A nanobody against a Pseudoduganella DUF3806 protein

A tyrosine stands out from a helix of the target, a DUF3806 domain-containing protein from Pseudoduganella, with hydrophobic neighbours beside it and acidic residues on either flank. The structures and binding outcomes described here all come from calculation, and none from experiment.

Target: MPDFRELPADLVQDVAEYSRLGADFLQLDLDERPKAIIEAITAFIRKLKEEGGTLEEEQIIGIGALIGQQYVRRFGWHWAMVNFDEDGDDDNYFACVLPADNSLSNNPIHWVRETLKNPHSTNILLNFNMVESGVRPTVPNQAMGFY

Starting nanobody: QVQLQESGGGLVQAGGSLRLSCAASGSTVSPLLVGWYRQAPGKEREFVAGIRFSGSTNYADSVKGRFTISRDNAKNTVYLQMNSLKPEDTAVYYCAVADDPFYRGVLYNADAFGYWGQGTQVTVSS

Predicted complex (target, then binder):
């Protein structure tokens, strides 16, 4: 069973600043509709991959935080520190976005990295639409990876 | 994408001080989780100090009160000020950047860090 803790105050601040960096990089207004921001990110990543481009670490971090914030804004998801309690592992925690029942988890920085590796898949908008339509697992406190 | 170069190591007498530098290139350093690690001969690599985007810092118990991590964003550089050095501080010191800047671990496992410098030797004579 995963363990959940509140996001520490310094990481709450970091999420906000990272989101600003991501929006600034993509020349987006943070007040845009969440879906419009997700659409812009999806289109940007698709074009980047078509052109064989790469991102700096700062850009990956910013885009990831920006994605996560749109799930907070649109669906009422929340950030939490999650320890997935894998066999024999120490107390390692990562910030993820999760629905209120913690049934799912998404580490959006990890998600951006994995999306960039996959030449044939840019699933960000599709995932957003699935949550919006209600098509998702609902078993509480499993923190099931949802990408 | 990020490259790290340590400098400032050397030989120092017990009770002395050194300042290590970690110059970053290929990325801005300020939004990264940057850590210092050290490895003595025959020992596992261990966490020394870390600094986050917010400026929050963490230290290993063995160095707390003696070492200070800091960041100069204008120079894209992270520092480790090491005071009151002891022979047991003798090691190769490495600068590293975490794959995930939100990472937190009780042990600050080195496996969470994907970018490493080549290291700089610190030798503290008794």
């Amino acid at each position: 069973m995963p363990d959940f803790r509140e996001l520490p105050a310094d990481l709450v601040q970091d999420v906000a600043e990272y989101s600003r960096l991501g929006a600034d990089f993509l020349q987006l207004d943070l007040d845009e509709r969440p879906k419009a921001i997700i659409e812009a990110i999806t289109a940007f990543i698709r074009k980047l991959k078509e052109e064989g481009g790469t991102l700096e670490e700062e850009q990956i971090i910013g885009i990831g935080a920006l994605i996560g914030q749109q799930y907070v804004r649109r669906f009422g998801w929340h950030w939490a520190m999650v320890n997935f309690d894998e066999d024999g592992d120490d107390d390692n925690y990562f910030a993820c976005v999760l629905p209120a029942d913690n049934s799912l988890s998404n580490n959006p920085i990890h998600w951006v990295r994995e999306t960039l590796k996959n030449p044939h898949s840019t699933n960000i908008l599709l995932n957003f639409n699935m949550v919006e339509s209600g098509v998702r697992p609902t078993v509480p406190n499993q923190a099931m990876g949802f990408y | 994408q990020v490259q790290l170069q340590e400098s400032g190591g050397g030989l120092v007498q017990a009770g002395g001080s050194l300042r290590l530098s970690c110059a970053a290139s290929g990325s801005t350093v300020s939004p990264l989780l940057v850590g210092w690690y050290r490895q003595a001969p025959g020992k596992e690599r261990e966490f020394v100090a870390g600094i986050r985007f917010s400026g929050s810092t963490n230290y290993a118990d063995s160095v707390k009160g003696r070492f200070t991590i800091s960041r100069d964003n204008a120079k894209n550089t992270v520092y480790l000020q090491m005071n009151s050095l002891k022979p047991e501080d003798t090691a190769v010191y490495y600068c590293a950047v975490a794959d995930d800047p939100f990472y937190r671990g009780v042990l600050y496992n080195a496996d969470a860090f994907g970018y490493w410098g080549q290291g700089t030797q610190v030798t503290v004579s008794s």

Numbering runs sequentially along each chain, with no antibody scheme. The tyrosine is target Y18, and the nanobody surrounds it with P31 from CDR1, F53 from CDR2, and P101 and F102 from CDR3. CDR1 also meets target E58, CDR2 lies along target D10 to L21, and CDR3 continues to target D91 through A95.

1. S27P/R104F: predicted binding deteriorates sharply versus the starting design. No reliable pose emerges. In CDR3, R104 pairs with target D10 and hydrogen-bonds backbone to backbone with target Y93, while S27 in CDR1 only grazes target E56 to E58. Phenylalanine cannot make the salt bridge and proline restricts the backbone, so either could be responsible. Both edits are dropped.

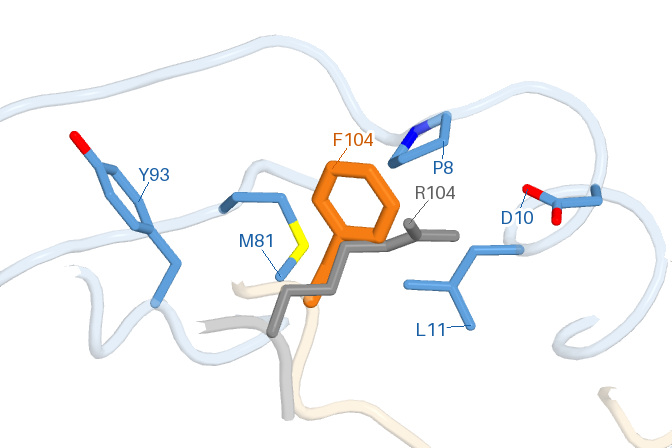
R104F near target P8, D10 and Y93, with the old side chain gray, the new one orange and target residues blue. The close-ups each come from a single predicted structure, whose polar contacts are dashed; the text counts only contacts that most of the models share.

2. Consider T28D/P31K/F102L/Y103R. Relative to the starting design, predicted affinity is raised. L102 retains the phenylalanine's packing on target V15, Y18, A95 and I109, though not W79, and R103 preserves the hydrogen bond to target N92. In CDR1, K31 lies against target L21 and E58, D28 bonds to E58 through its backbone, and the unchanged S27 now hydrogen-bonds to target E57 and E58. The added positive side chains plausibly suit this acidic surface, but no edit can be credited alone. This becomes the best design so far.

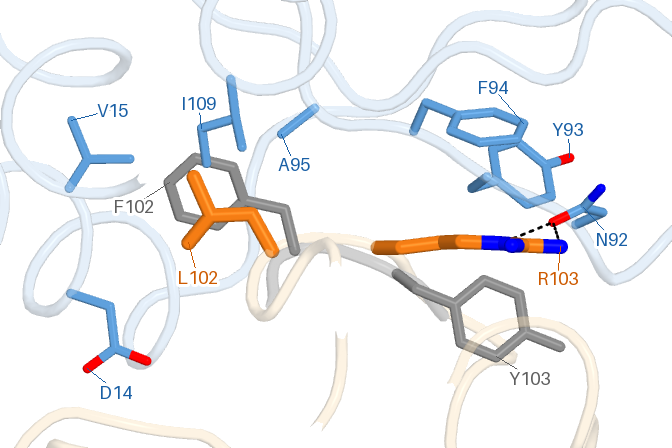
F102L and Y103R with target V15, N92, F94, A95 and I109.

3. If P101I/Y115E is introduced, the predicted verdict is severe impairment. The model finds no dependable pose. P101 rests on target Y18 and I61, and its ring probably shapes CDR3 in a way isoleucine cannot. At the end of that loop, Y115 packs on and hydrogen-bonds to target E57, where a glutamate would bring like charges together. Neither edit is kept.

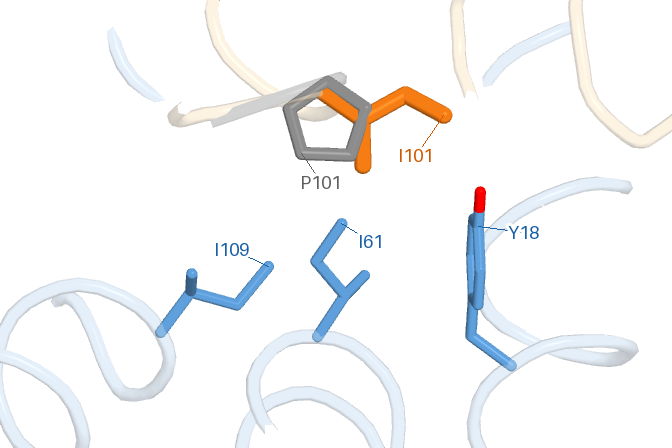
P101I beside target Y18, I61 and I109.

4. Should S54A/S56Q/D100G/R104M be made, recognition of the target is expected to deteriorate. CDR2 positions 54 and 56 hardly reach the target before or after. M104 keeps the backbone bond to target Y93 and much of the packing but forfeits the salt bridge to target D10, while G100 loses the hydrogen bond to target N107. These polar losses may explain why the mutant falls behind and is set aside.

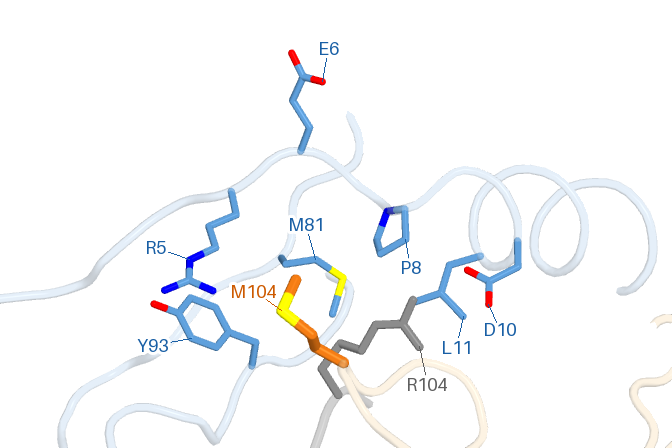
R104M among target R5, P8, D10, M81 and Y93.

5. N109R/Y115F: modelled binding improves over the best design so far. N109 in CDR3 has no lasting contact, whereas arginine reaches a target loop, forming a salt bridge with D89 and packing on N92. F115 still lies against target E57 without the hydroxyl's hydrogen bond. The new charge pair is the likelier source of the gain, although the edits are not tested apart. Both are carried forward.

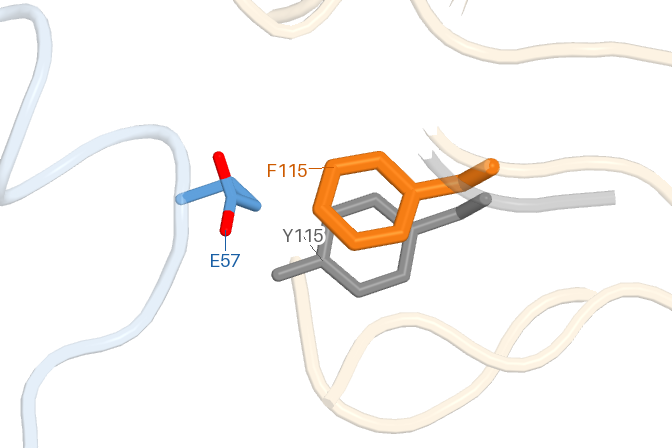
Y115F against target E57.

6. Consider D28R. Predicted affinity is lowered relative to the best design so far. D28 sits close to target E58, so reversing its charge looks attractive on paper. Yet arginine makes only the same backbone hydrogen bond, with no salt bridge. The contacts do not explain the loss, and D28 stays.

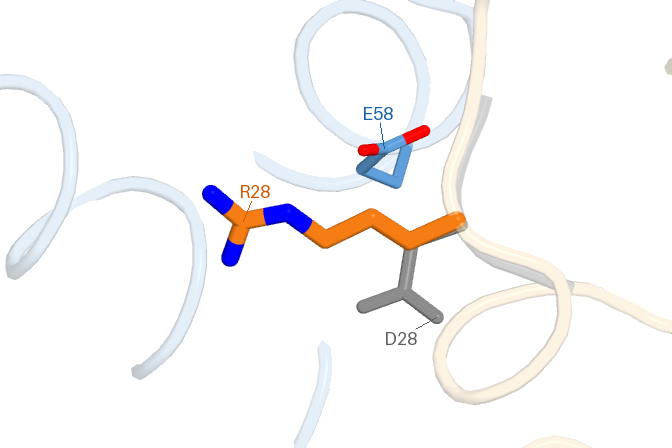
D28R next to target E58.

7. With S27R/S54P, the computed verdict is a large impairment. R27 gains a salt bridge to target E56, and P54 touches target E17. But the serine's hydrogen bonds to the target E57 backbone and to E58 disappear, along with the D28 backbone bond and the packing of framework V2 on target E57. A new charge pair seems poor compensation for unseating CDR1, though the proline may contribute. The mutant is discarded.

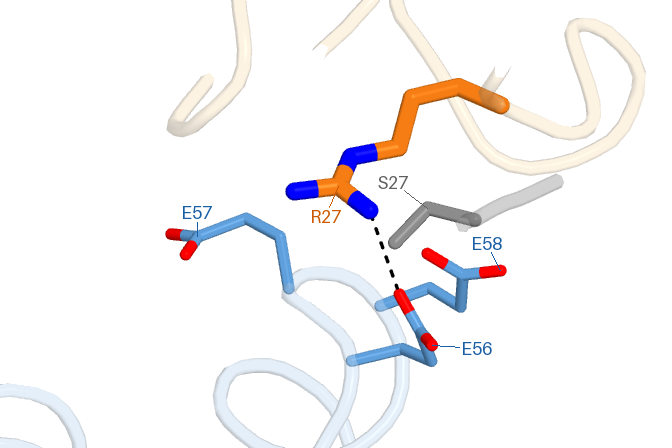
S27R beside target E56, E57 and E58.

8. Should K31Y be made, predicted recognition continues essentially unaltered. Tyrosine keeps the backbone bond to target Y18 and the packing on target L21 and E58, and adds packing on Y18 itself. Elsewhere, binder R52 loses its salt bridge to target D10. The changes may cancel, and position 31 apparently does not need a positive charge. K31 is retained.

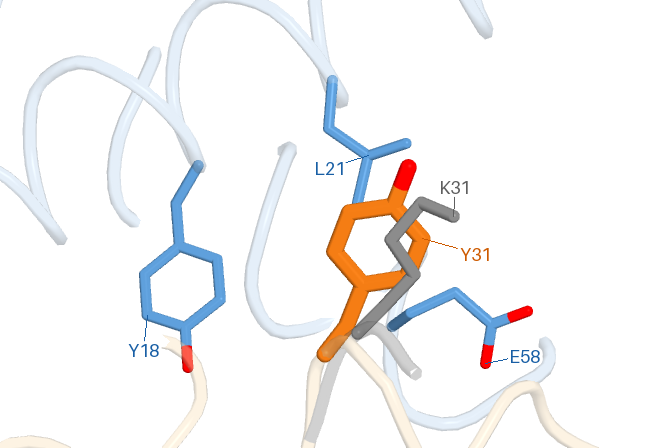
K31Y among target Y18, L21 and E58.

9. L32K: predicted binding deteriorates greatly versus the best design so far. L32 in CDR1 packs against target E57 and E58. Lysine exchanges that packing for a salt bridge to E58, while the S27 hydrogen bonds and the V2 contact vanish. This single edit suggests that leucine's nonpolar shape seats the loop, even though the residues it touches are acidic. L32 stays.

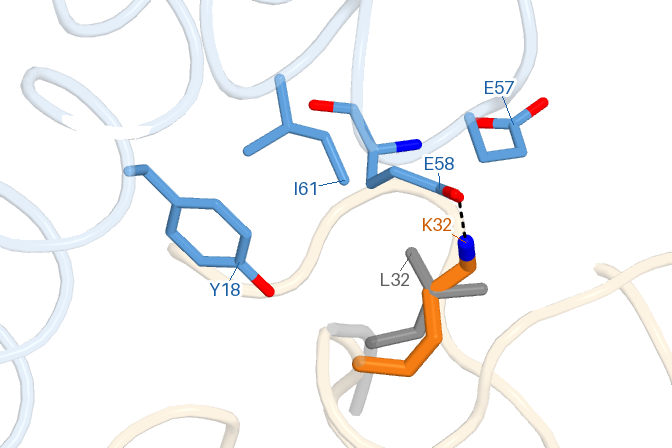
L32K with target Y18, E57, E58 and I61.

10. Consider S27R/L32D. Expected affinity drops far below that of the best design so far. R27 merely packs on target E57 in place of the serine's hydrogen bonds. D32 gives up the leucine's packing, only brushes target Y18, and adds negative charge near the glutamates. The D28 backbone bond goes too, again suggesting a loosened CDR1. Neither edit is kept.

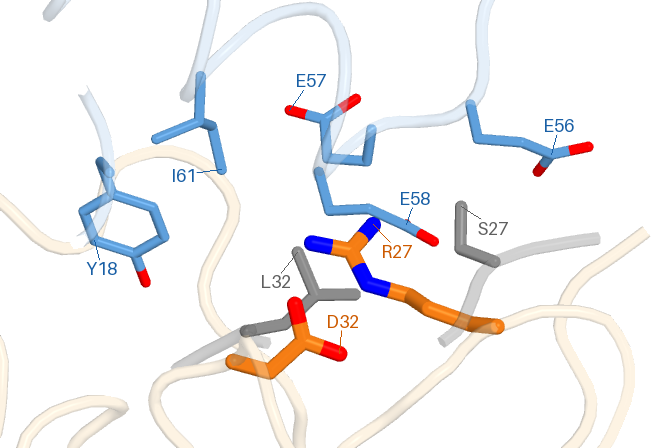
S27R and L32D near target Y18, E56, E57 and E58.

11. If F53V is introduced, the predicted verdict is improvement. Valine keeps the phenylalanine's packing on target E17 and Y18 and also meets target D14, while neighbouring binder R52 now packs on target D10. The smaller side chain probably lets CDR2 settle better against the helix, despite the loss of hydrogen bonds from K31 to target Y18 and from D100 to target N107. This is now the best design so far.

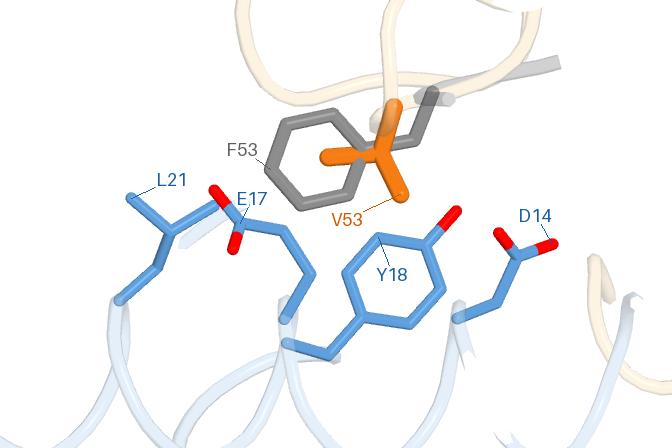
F53V along target D14, E17, Y18 and L21.

12. Should S27N/L102R be made, modelled recognition deteriorates badly. No credible pose is found. L102 occupies the hydrophobic pocket of target V15, Y18, A95 and I109, where burying an arginine should be costly. Asparagine may also disturb the S27 hydrogen bonds, so the blame cannot be divided. Both edits are rejected.

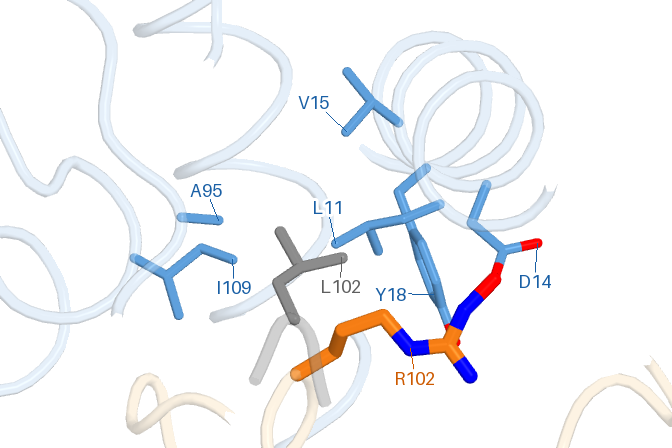
L102R with target V15, Y18, A95 and I109.

13. D100R/P101Y: predicted binding falls steeply versus the best design so far. The mutant has no trustworthy pose. D100 only skims target F94, but P101 fits against target Y18 and I61, where tyrosine may be too bulky. As with isoleucine, losing the proline could reshape CDR3, though the neighbouring charge reversal may matter too. The pair is dropped.

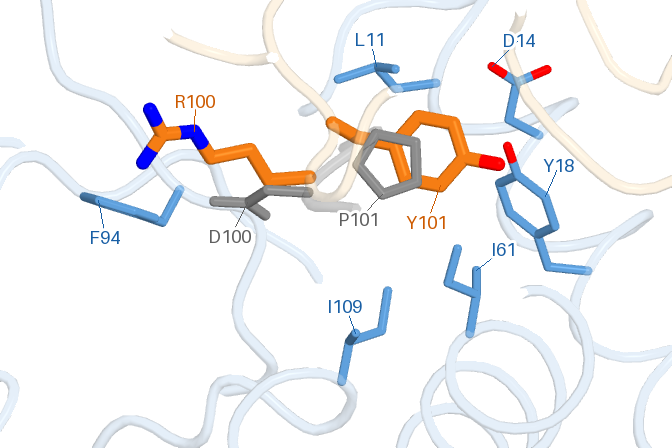
D100R and P101Y laid onto the earlier design's pose, near target Y18, I61, F94 and I109.

14. Consider D28T/V53I. Relative to the best design so far, computed affinity is lowered. T28 adds a side-chain hydrogen bond to target E58, and I53 touches the same target D14, E17 and Y18 as valine. Binder L102, however, loses its packing on Y18. The extra methyl at 53 might shift the fit, but the contacts give no firm explanation. D28 and V53 remain.

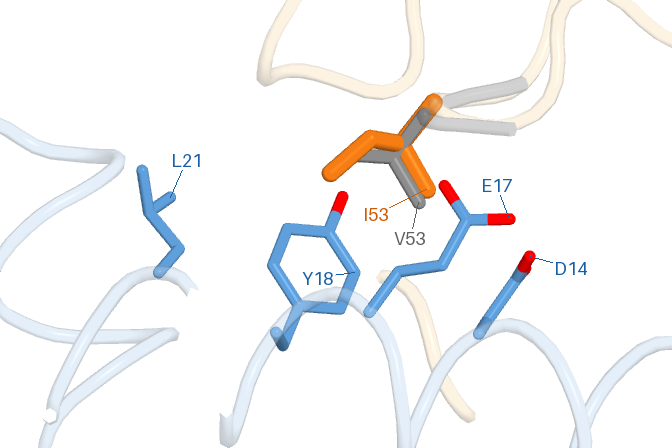
V53I along target D14, E17, Y18 and L21.

15. With S27N/D28R/L102I/R104K, the predicted verdict is heavy impairment. N27 hydrogen-bonds to target E56 instead of E58, R28 forms a salt bridge with E58, and I102 fills the pocket and reaches target W79. K104 keeps the salt bridge that R104 by now makes to target D91, but loses the backbone bond to target Y93. That loss may count, yet these mostly reasonable contacts hardly account for so large a fall. Nothing is carried forward.

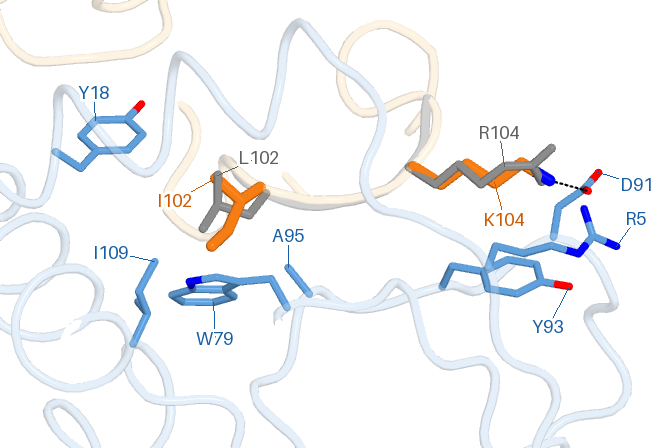
L102I and R104K with target Y18, W79, D91, Y93, A95 and I109.

16. Should L32Y/L33V/R52Q/L102F be made, recognition is predicted to deteriorate greatly. The pose shifts. F102 makes broader contact in the pocket, but Y32 scarcely touches the target, V33 has no steady contact, and the S27 and D28 hydrogen bonds are lost. Q52 also abandons the arginine's salt bridges to target D10 and D14. Weakening CDR1 and CDR2 together probably outweighs any extra packing, and the mutant is discarded.

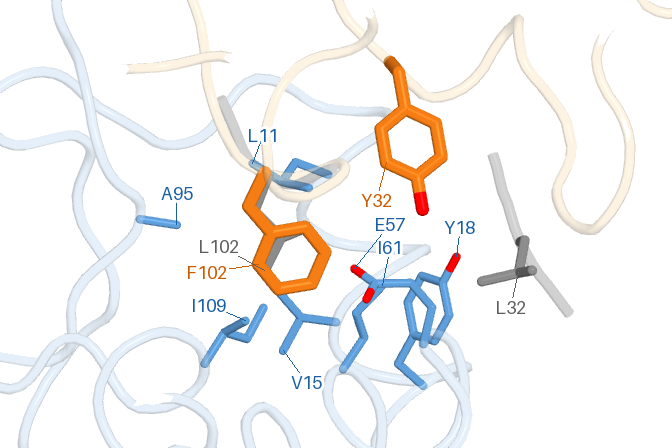
L32Y and L102F with target V15, Y18, E57, I61, A95 and I109.

The best design overall is the mutant from trial 11, which carries T28D/P31K/F53V/F102L/Y103R/N109R/Y115F. It has a confidently modelled interface and is predicted to bind far better than the start.

Final nanobody: QVQLQESGGGLVQAGGSLRLSCAASGSDVSKLLVGWYRQAPGKEREFVAGIRVSGSTNYADSVKGRFTISRDNAKNTVYLQMNSLKPEDTAVYYCAVADDPLRRGVLYRADAFGFWGQGTQVTVSS

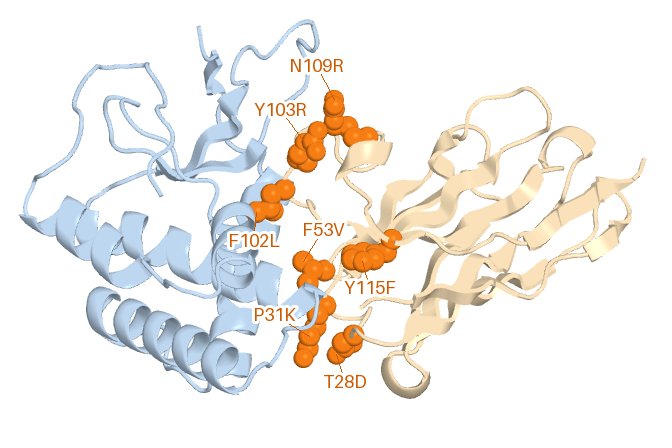
The final complex, with the target pale blue, the binder pale orange and side chains that differ from the start as orange spheres.

The predictions favor a compact nonpolar core around target Y18: proline at binder position 101, a hydrophobe such as leucine at 102, and valine rather than phenylalanine at 53. Around that core, they favor arginines at 52, 104 and 109, paired respectively with target D10 and D14, D91, and D89, with the backbone of 104 bonded to target Y93. Several of these preferences rest on combined edits and remain tentative.

At target E57 and E58, fit appears to matter more than opposite charge. The predictions favor the small hydrogen-bonding S27, aspartate at 28, leucine at 32 and an aromatic ring at 115, while 31 accepts lysine or tyrosine. They argue against replacing P101, putting a charge in the pocket at 102, or trading the contacts of S27 and L32 for a salt bridge.